Designing a minibinder against ZapA

The target was the bacterial cell division protein ZapA: MSNTSLGAELQQLSYSLEILIIKEPDIDRKEQLREKLQKVLNIIRELVDANVLAATQEYTKARESVEQVNAKILVAIQDLAKVAETINNVSKALDILEKLLKAAKP

The starting binder was a 94-residue miniprotein: SEEAAEKFVKELAKEFKKEHGLDENEEKAFENLVELFRELVRAEDVSDKLDFLEAMSDVVYDNKDERLLEILAQFYQELLEYLGENFTFDFFAD

Modelled complex:
């Protein structure tokens, strides 16, 4: 279902990152994942407080970016060689989420 | 449902405790994780749900005992999979 809400995709992102953290044996990558998860949880709180509007281009871009990262995390859970790439993709999604937040709180 | 989630976590915890010998401190960490799961399911506010999720993660990853950490991590993974399959928390108005 590629037409889920941003909220549903962010929920999935949070849980999928926790599962990836569980499976990642390397302590440095595990800590990098935990850092990214913390940023994800913080940006969710800020977006909820901002009362983000679904009819915006920024919302759509953010939803699609998080959806793509969620798909990559599912792959990385099965192939831990892809964790470093996944961390970079989470960082890119966080940048897009920050743009959405800025648009909601001019 | 909240009732179904309660039955799930109780049965899963029983299975994990049966499989592993746990001392008093290990059982306390396990019970803490069970309670946090219950609170996460019950919470209506997104910030509270995220606070409970962070607390669950802390219970698992603050353990210095590698064996206990592995046991709790496996249990936590099952809880996260259950949440993703059975609860869609819409964080925003769409």
């Amino acid at each position: 279902m590629s037409n889920t809400s941003l909220g549903a995709e962010l929920q999935q992102l949070s849980y999928s990152l926790e599962i990836l953290i569980i499976k990642e044996p390397d302590i440095d990558r595990k800590e990098q994942l935990r850092e990214k998860l913390q940023k994800v949880l913080n940006i969710i709180r800020e977006l909820v407080d901002a009362n983000v509007l679904a009819a915006t281009q920024e919302y759509t871009k953010a939803r699609e970016s998080v959806e793509q990262v969620n798909a990559k995390i599912l792959v990385a859970i099965q192939d831990l060689a892809k964790v470093a790439e996944t961390i970079n993709n989470v960082s890119k999604a966080l940048d897009i989420l920050e743009k959405l937040l800025k648009a909601a709180k001019p | 449902s909240e009732e179904a989630a309660e039955k799930f976590v109780k049965e899963l915890a029983k299975e994990f405790k049966k499989e592993h010998g746990l001392d008093e401190n290990e059982e306390k960490a396990f019970e803490n994780l069970v309670e946090l799961f219950r609170e996460l399911v019950r919470a209506e506010d997104v910030s509270d749900k995220l606070d409970f999720l962070e607390a669950m993660s802390d219970v698992v990853y603050d353990n210095k005992d590698e064996r206990l950490l592995e046991i709790l991590a496996q249990f936590y993974q099952e809880l996260l999979e259950y949440l993703g399959e059975n609860f869609t928390f819409d964080f925003f108005a769409d």

The site was largely helical. The binder's third helix lay against target I44 and V48 and formed salt bridges with target R34 and R45. Its fourth helix covered target Y15, E18, I19 and I22, while its C-terminal tail reached target L6, G7, Q11 and L47. All structures and outcomes here were computed, without experimental confirmation. Each variant was compared with the parent, the best design up to that point, and every change was made in the binder.

Engineered into the starting design, L40A loosened predicted binding. Binder L40, in the second helix, had only grazed target Y15, and alanine made no lasting contact. Elsewhere, binder Y76 lost its packing against target I22. The leucine may have mattered mainly by supporting the binder's own fold.

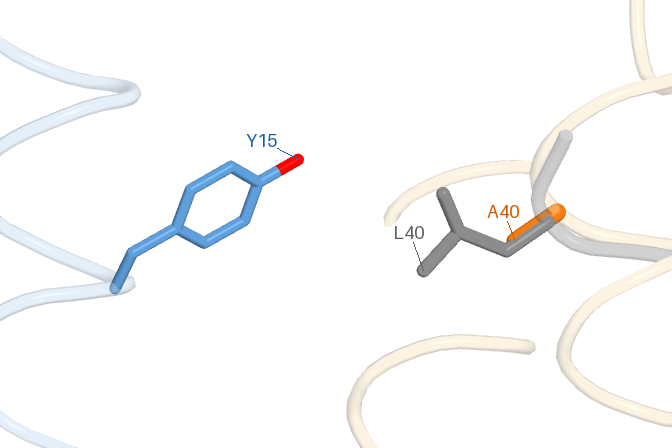
L40A near target Y15, with the old side chain in gray, the new one in orange and target residues in blue. In every panel, a dashed line is a polar contact in that particular model; the text counts only contacts that most of the models share.

With F92I, binding held steady in the model. Binder F92, in the tail, had rested against target L6, G7, L10, L47 and V48. Isoleucine kept L6 and G7 and exchanged the others for V52 and Y59. This greasy patch apparently did not require an aromatic ring, but with no gain the parent stayed.

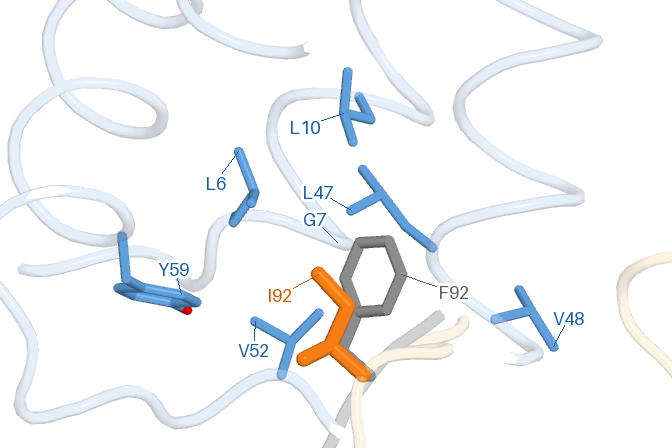
F92I among target L6, G7, L10, L47, V48, V52 and Y59.

Relative to the parent, L50D/D94H made a far poorer predicted binder. Binder L50, in the third helix, had leaned on target I44 and R45, and the terminal D94 had touched target S5 and hydrogen-bonded to Y59. The variant could not be placed reliably, so its contacts were unknown. A short, charged aspartate may cover I44 badly, but the two changes could not be separated.

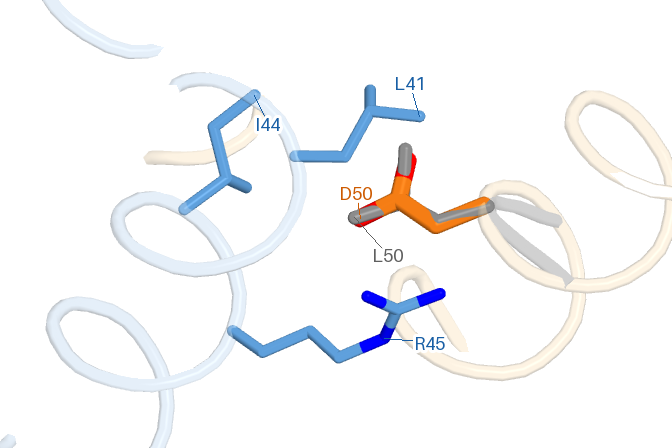
L50D beside target L41, I44 and R45, with the variant laid onto the parent's pose.

For Y76H/F92I, the computed call was unfavorable. Binder Y76, in the fourth helix, had hydrogen-bonded to target E18 and packed against E18 and I22, whereas histidine only brushed them. Binder I92 still met target G7, L47, V48 and V52. Since F92I alone had been neutral, Y76H was the likelier cause, its smaller ring lacking the reach of tyrosine.

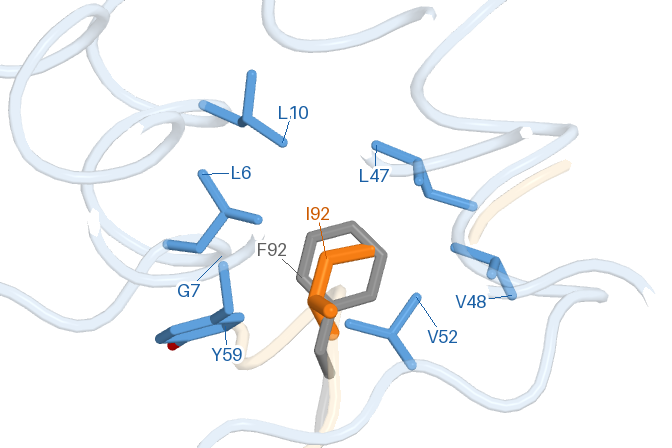
F92I, from the Y76H/F92I variant, near target G7, L47, V48 and V52.

Q77N/L83M weakened the modelled binding. Both positions lay in the binder's fourth helix. Q77 had rested against target I19, which asparagine, one carbon shorter, scarcely reached. Methionine at 83 kept the leucine's contact with target Y15. The thinner cover on I19 offered a plausible reason, although neither change was tried alone.

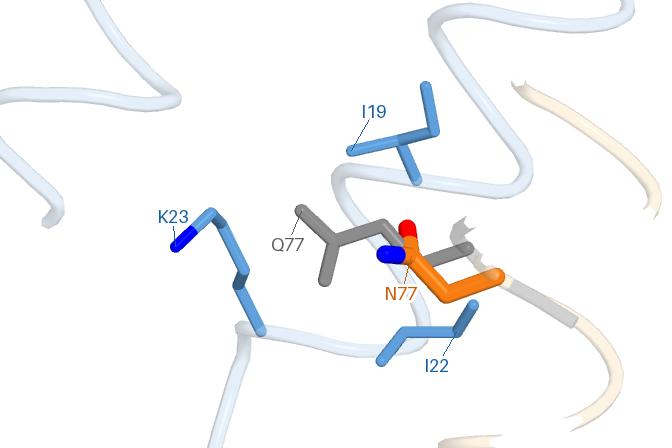
Q77N beside target I19, I22 and K23.

When E54D/Y61A was tried, binding dropped steeply in the model. In the binder's third helix, E54 had formed a salt bridge with target R45, hydrogen-bonded to Q38 and touched L41. Aspartate kept the charge but lost both polar links. Binder Y61 had lain against target I21, I22 and R34 and hydrogen-bonded to the I22 backbone, while alanine only skimmed R34. Binder D58 also lost its salt bridge to target R34. Either shortening could have been costly.

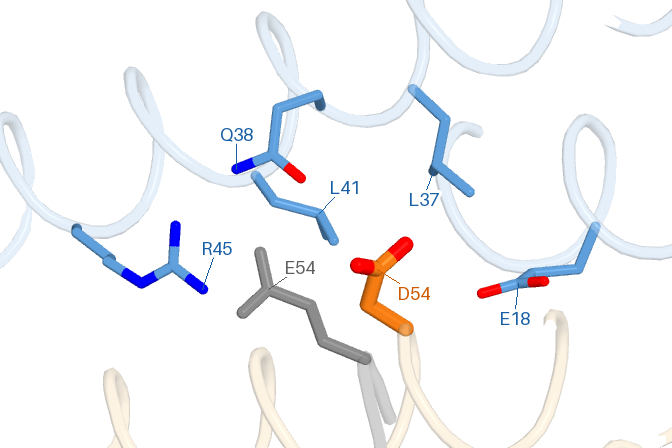
E54D with target E18, Q38, L41 and R45.

A73W made the design a poorer predicted binder than the parent. Binder A73, in the fourth helix, already touched target I22, and tryptophan touched the same residue without finding another steady partner. The large ring may have crowded a spot that a methyl group filled adequately.

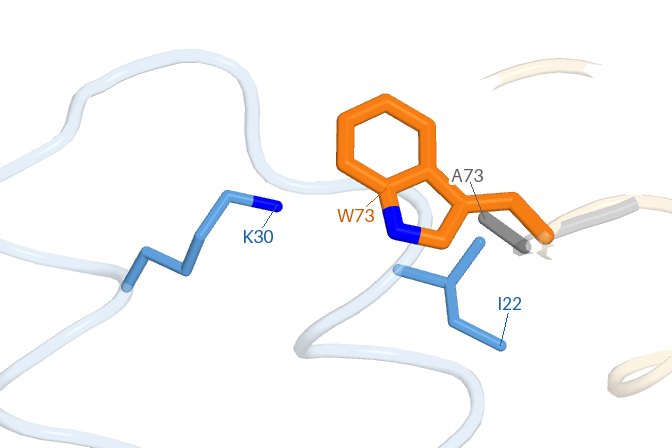
A73W near target I22 and K30.

The prediction for A73I was unfavorable. Isoleucine likewise kept the contact with target I22, but binder Q77, one turn along the helix, lost target I19. Two larger hydrophobic residues had now fared worse than alanine, suggesting that there was little spare room here.

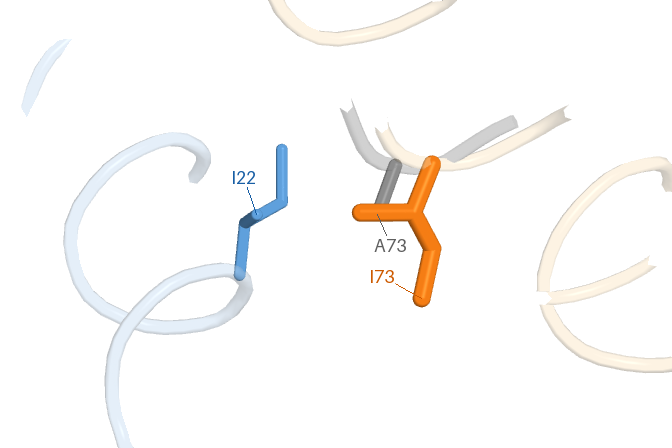
A73I against target I22.

D90R preserved predicted binding and was not adopted. Binder D90, in the tail, had made only glancing contact with target S5 and G7, and arginine found no regular partner. A charge reversal with so little effect suggested that this side chain mostly faced solvent.

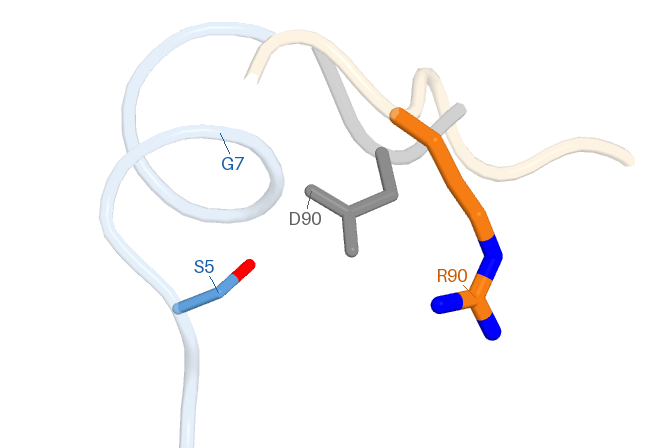
D90R near target S5 and G7.

With F92L, binding rose in the model. Leucine kept the phenylalanine's contacts with target L6, G7, L47 and V48, gave up L10, and added a backbone hydrogen bond with Y59. Binder F91 meanwhile lost target L10 and Q11. Leucine branches farther from the backbone than isoleucine, which had been neutral, and its shape may have let the tail settle better. This variant became the parent.

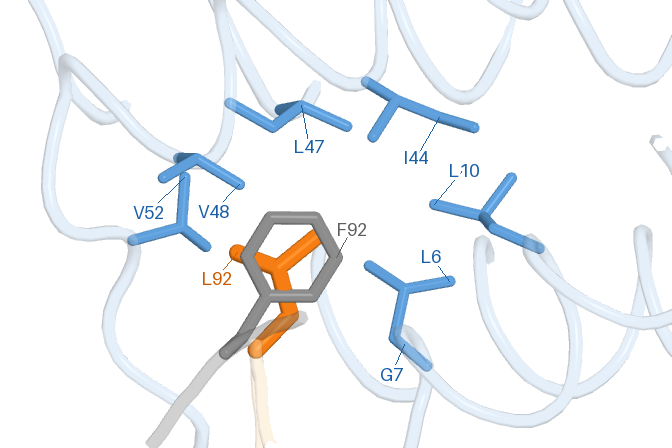
F92L among target L6, G7, L10, L47 and V48.

Against this parent, F91Y/L92A was a far poorer predicted binder. Tyrosine at binder position 91 kept the contacts with target G7, I44 and V48 and added L47. Alanine at 92 lost target L6, G7, L47 and V48 and touched only Y59. New contacts from binder T88 and A93 did not compensate. Uncovering the hydrophobic patch was a likely cause, but placing a hydroxyl among nonpolar groups could also have hurt.

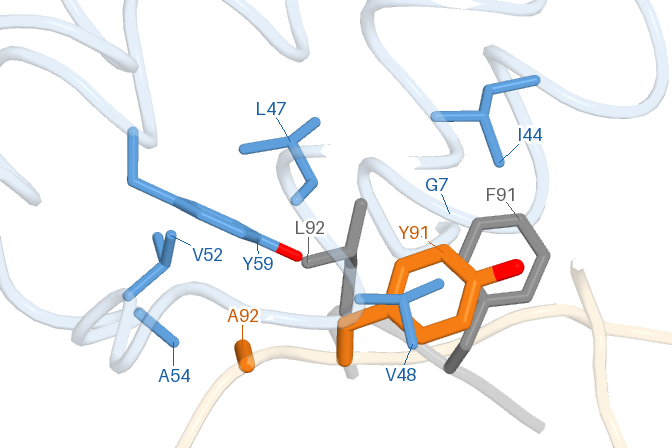
F91Y/L92A with target G7, I44, L47, V48 and Y59.

D51L/F89Y received a neutral computed call and was left behind. In the binder's third helix, leucine gave up the salt bridge from D51 to target R45. In the tail, tyrosine at 89 retained the packing and backbone hydrogen bond with target Q11 but lost Y15. Either those lost contacts were worth little, or the two changes offset each other.

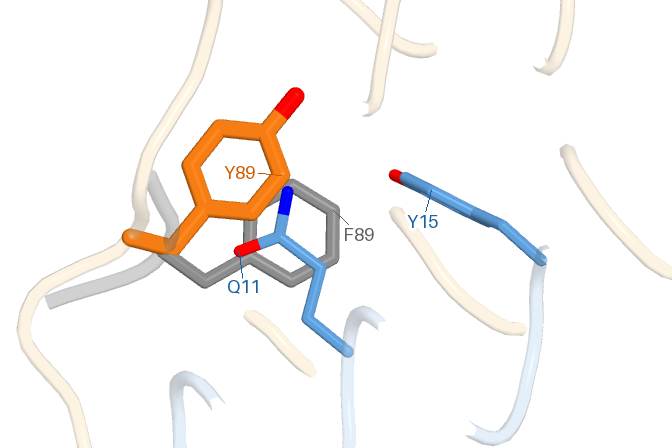
F89Y beside target Q11 and Y15.

Introduced into the parent, V60T loosened predicted binding. Binder V60, in the third helix, had no persistent target contact, while threonine touched target I22. Its neighbor Y61 shifted toward target E31, losing I21 and the hydrogen bond to the I22 backbone. That rearrangement, or a polar group in a previously nonpolar spot, may have outweighed the added contact.

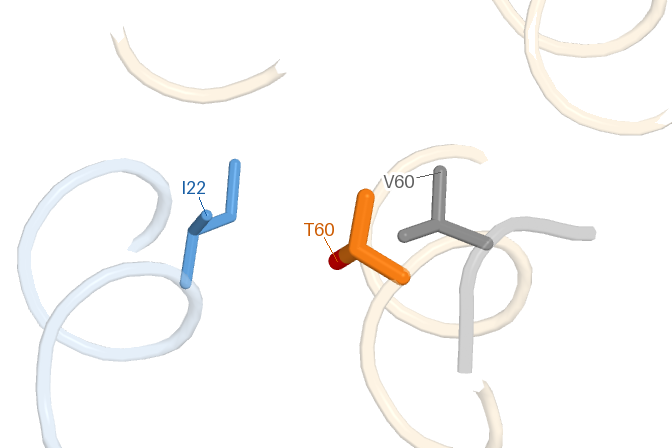
V60T next to target I22.

Y61W was tried, and modelled binding went up. Tryptophan at this binder position kept target I21 and R34 and reached K30 and E31, giving up the tyrosine's packing and hydrogen bond with I22. A broad indole ring can lie against both an isoleucine and the carbon stems of charged residues, which probably suited this mixed surface. The change was carried forward with F92L.

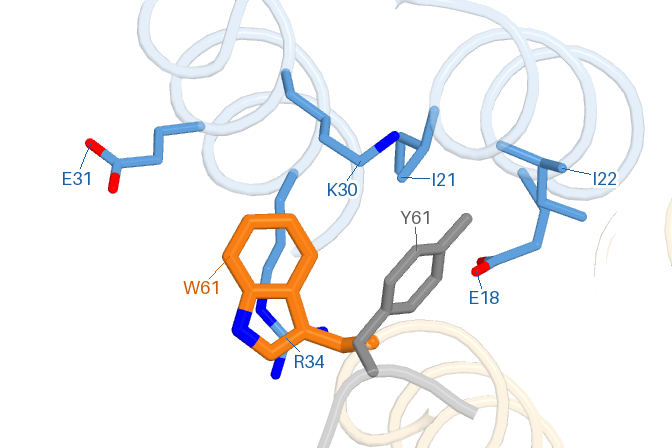
Y61W among target I21, I22, K30, E31 and R34.

Relative to that parent, S47H/L50E made a better predicted binder. In the binder's third helix, S47 had hydrogen-bonded to target R45, whereas histidine lay against R45 and hydrogen-bonded to target D49. Glutamate at 50 kept the leucine's packing with target I44 and R45, added L41, and formed a salt bridge with R45. Elsewhere, binder W61 lost target K30 and R34, and Y76 regained target I22.

Glutamate is one carbon longer than the aspartate tried earlier, which may have let it cover the hydrophobic residues while delivering its charge to the arginine. Both acids came with a second change, however, so neither was judged alone. S47H and L50E entered the parent together.

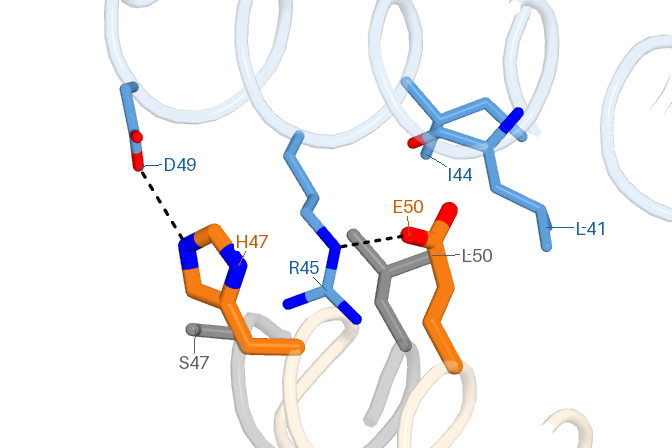
S47H/L50E with target L41, I44, R45 and D49.

The computed verdict on F91I was strongly unfavorable. In the parent, binder F91 lay against target G7, Q11, I44 and V48 and made backbone hydrogen bonds with S5 and G7. Isoleucine retained only the packing with G7 and V48. Glycine leaves an open space on a helix, and a flat ring probably filled it and reached across to I44 as a compact, branched side chain could not.

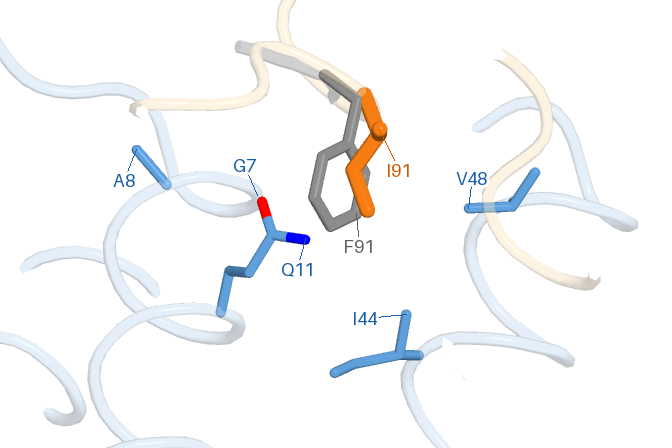
F91I among target G7, Q11, I44 and V48.

L80W greatly weakened predicted binding. Binder L80, in the fourth helix, had nestled among target Y15, E18 and I19. Tryptophan kept only Y15 of these and turned toward Q12, while binder Y76 lost its hydrogen bond to target E18. The ring was probably too large for the space and disturbed its neighbors.

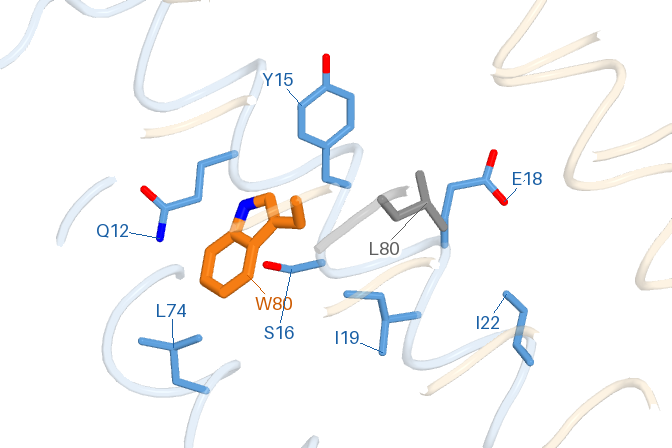
L80W with target Q12, Y15, E18 and I19.

With F89M, binding fell in the model. By this stage binder F89 only grazed target G7 and A8, and methionine actually gained a backbone hydrogen bond with target Q11. The contacts did not explain the decline, though the ring may have helped organize the tail.

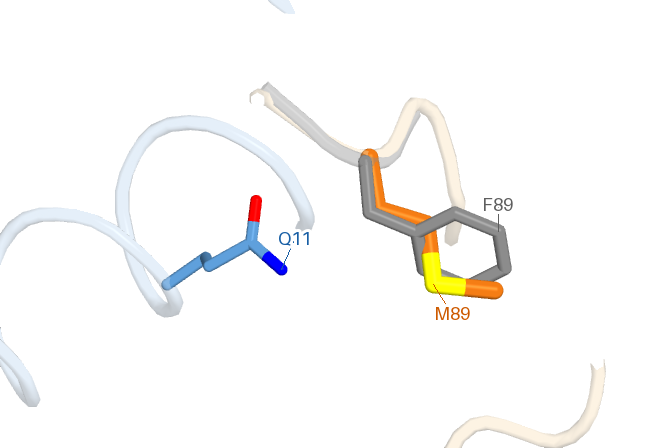
F89M beside target Q11.

The best design carried S47H/L50E/Y61W/F92L. It had a confidently modelled interface and was predicted to bind far better than the starting design. Its sequence was: SEEAAEKFVKELAKEFKKEHGLDENEEKAFENLVELFRELVRAEDVHDKEDFLEAMSDVVWDNKDERLLEILAQFYQELLEYLGENFTFDFLAD

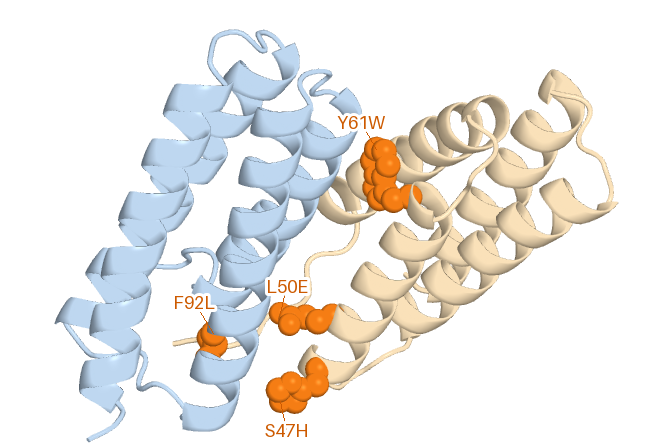
The final complex, with the target in pale blue, the binder in pale orange and the side chains that differ from the start as orange spheres.

The predictions favored a binder whose tail covered the hydrophobic patch around target L6, G7, I44, L47 and V48. Binder position 91 did best with phenylalanine and position 92 with leucine, and phenylalanine at 89 was preferable to methionine. Around target R45, the favored arrangement was glutamate at binder positions 50 and 54, with histidine at 47 reaching target D49, although these residues were only varied in pairs. Binder position 61 favored tryptophan, which finally rested against target I21 and I22.

Along target Y15, E18, I19 and I22, the predictions favored the binder's original fourth helix, with a small A73, a hydrogen-bonding Y76, a full-length Q77 and a snug L80. They argued against extra bulk at binder positions 73 and 80, isoleucine at 91, threonine at 60 and alanine at 40. Paired changes also cautioned against shortening the side chains at 50, 54, 61, 76, 77 and 92. Size and shape matched to each spot appeared to matter more than simply adding hydrophobic surface.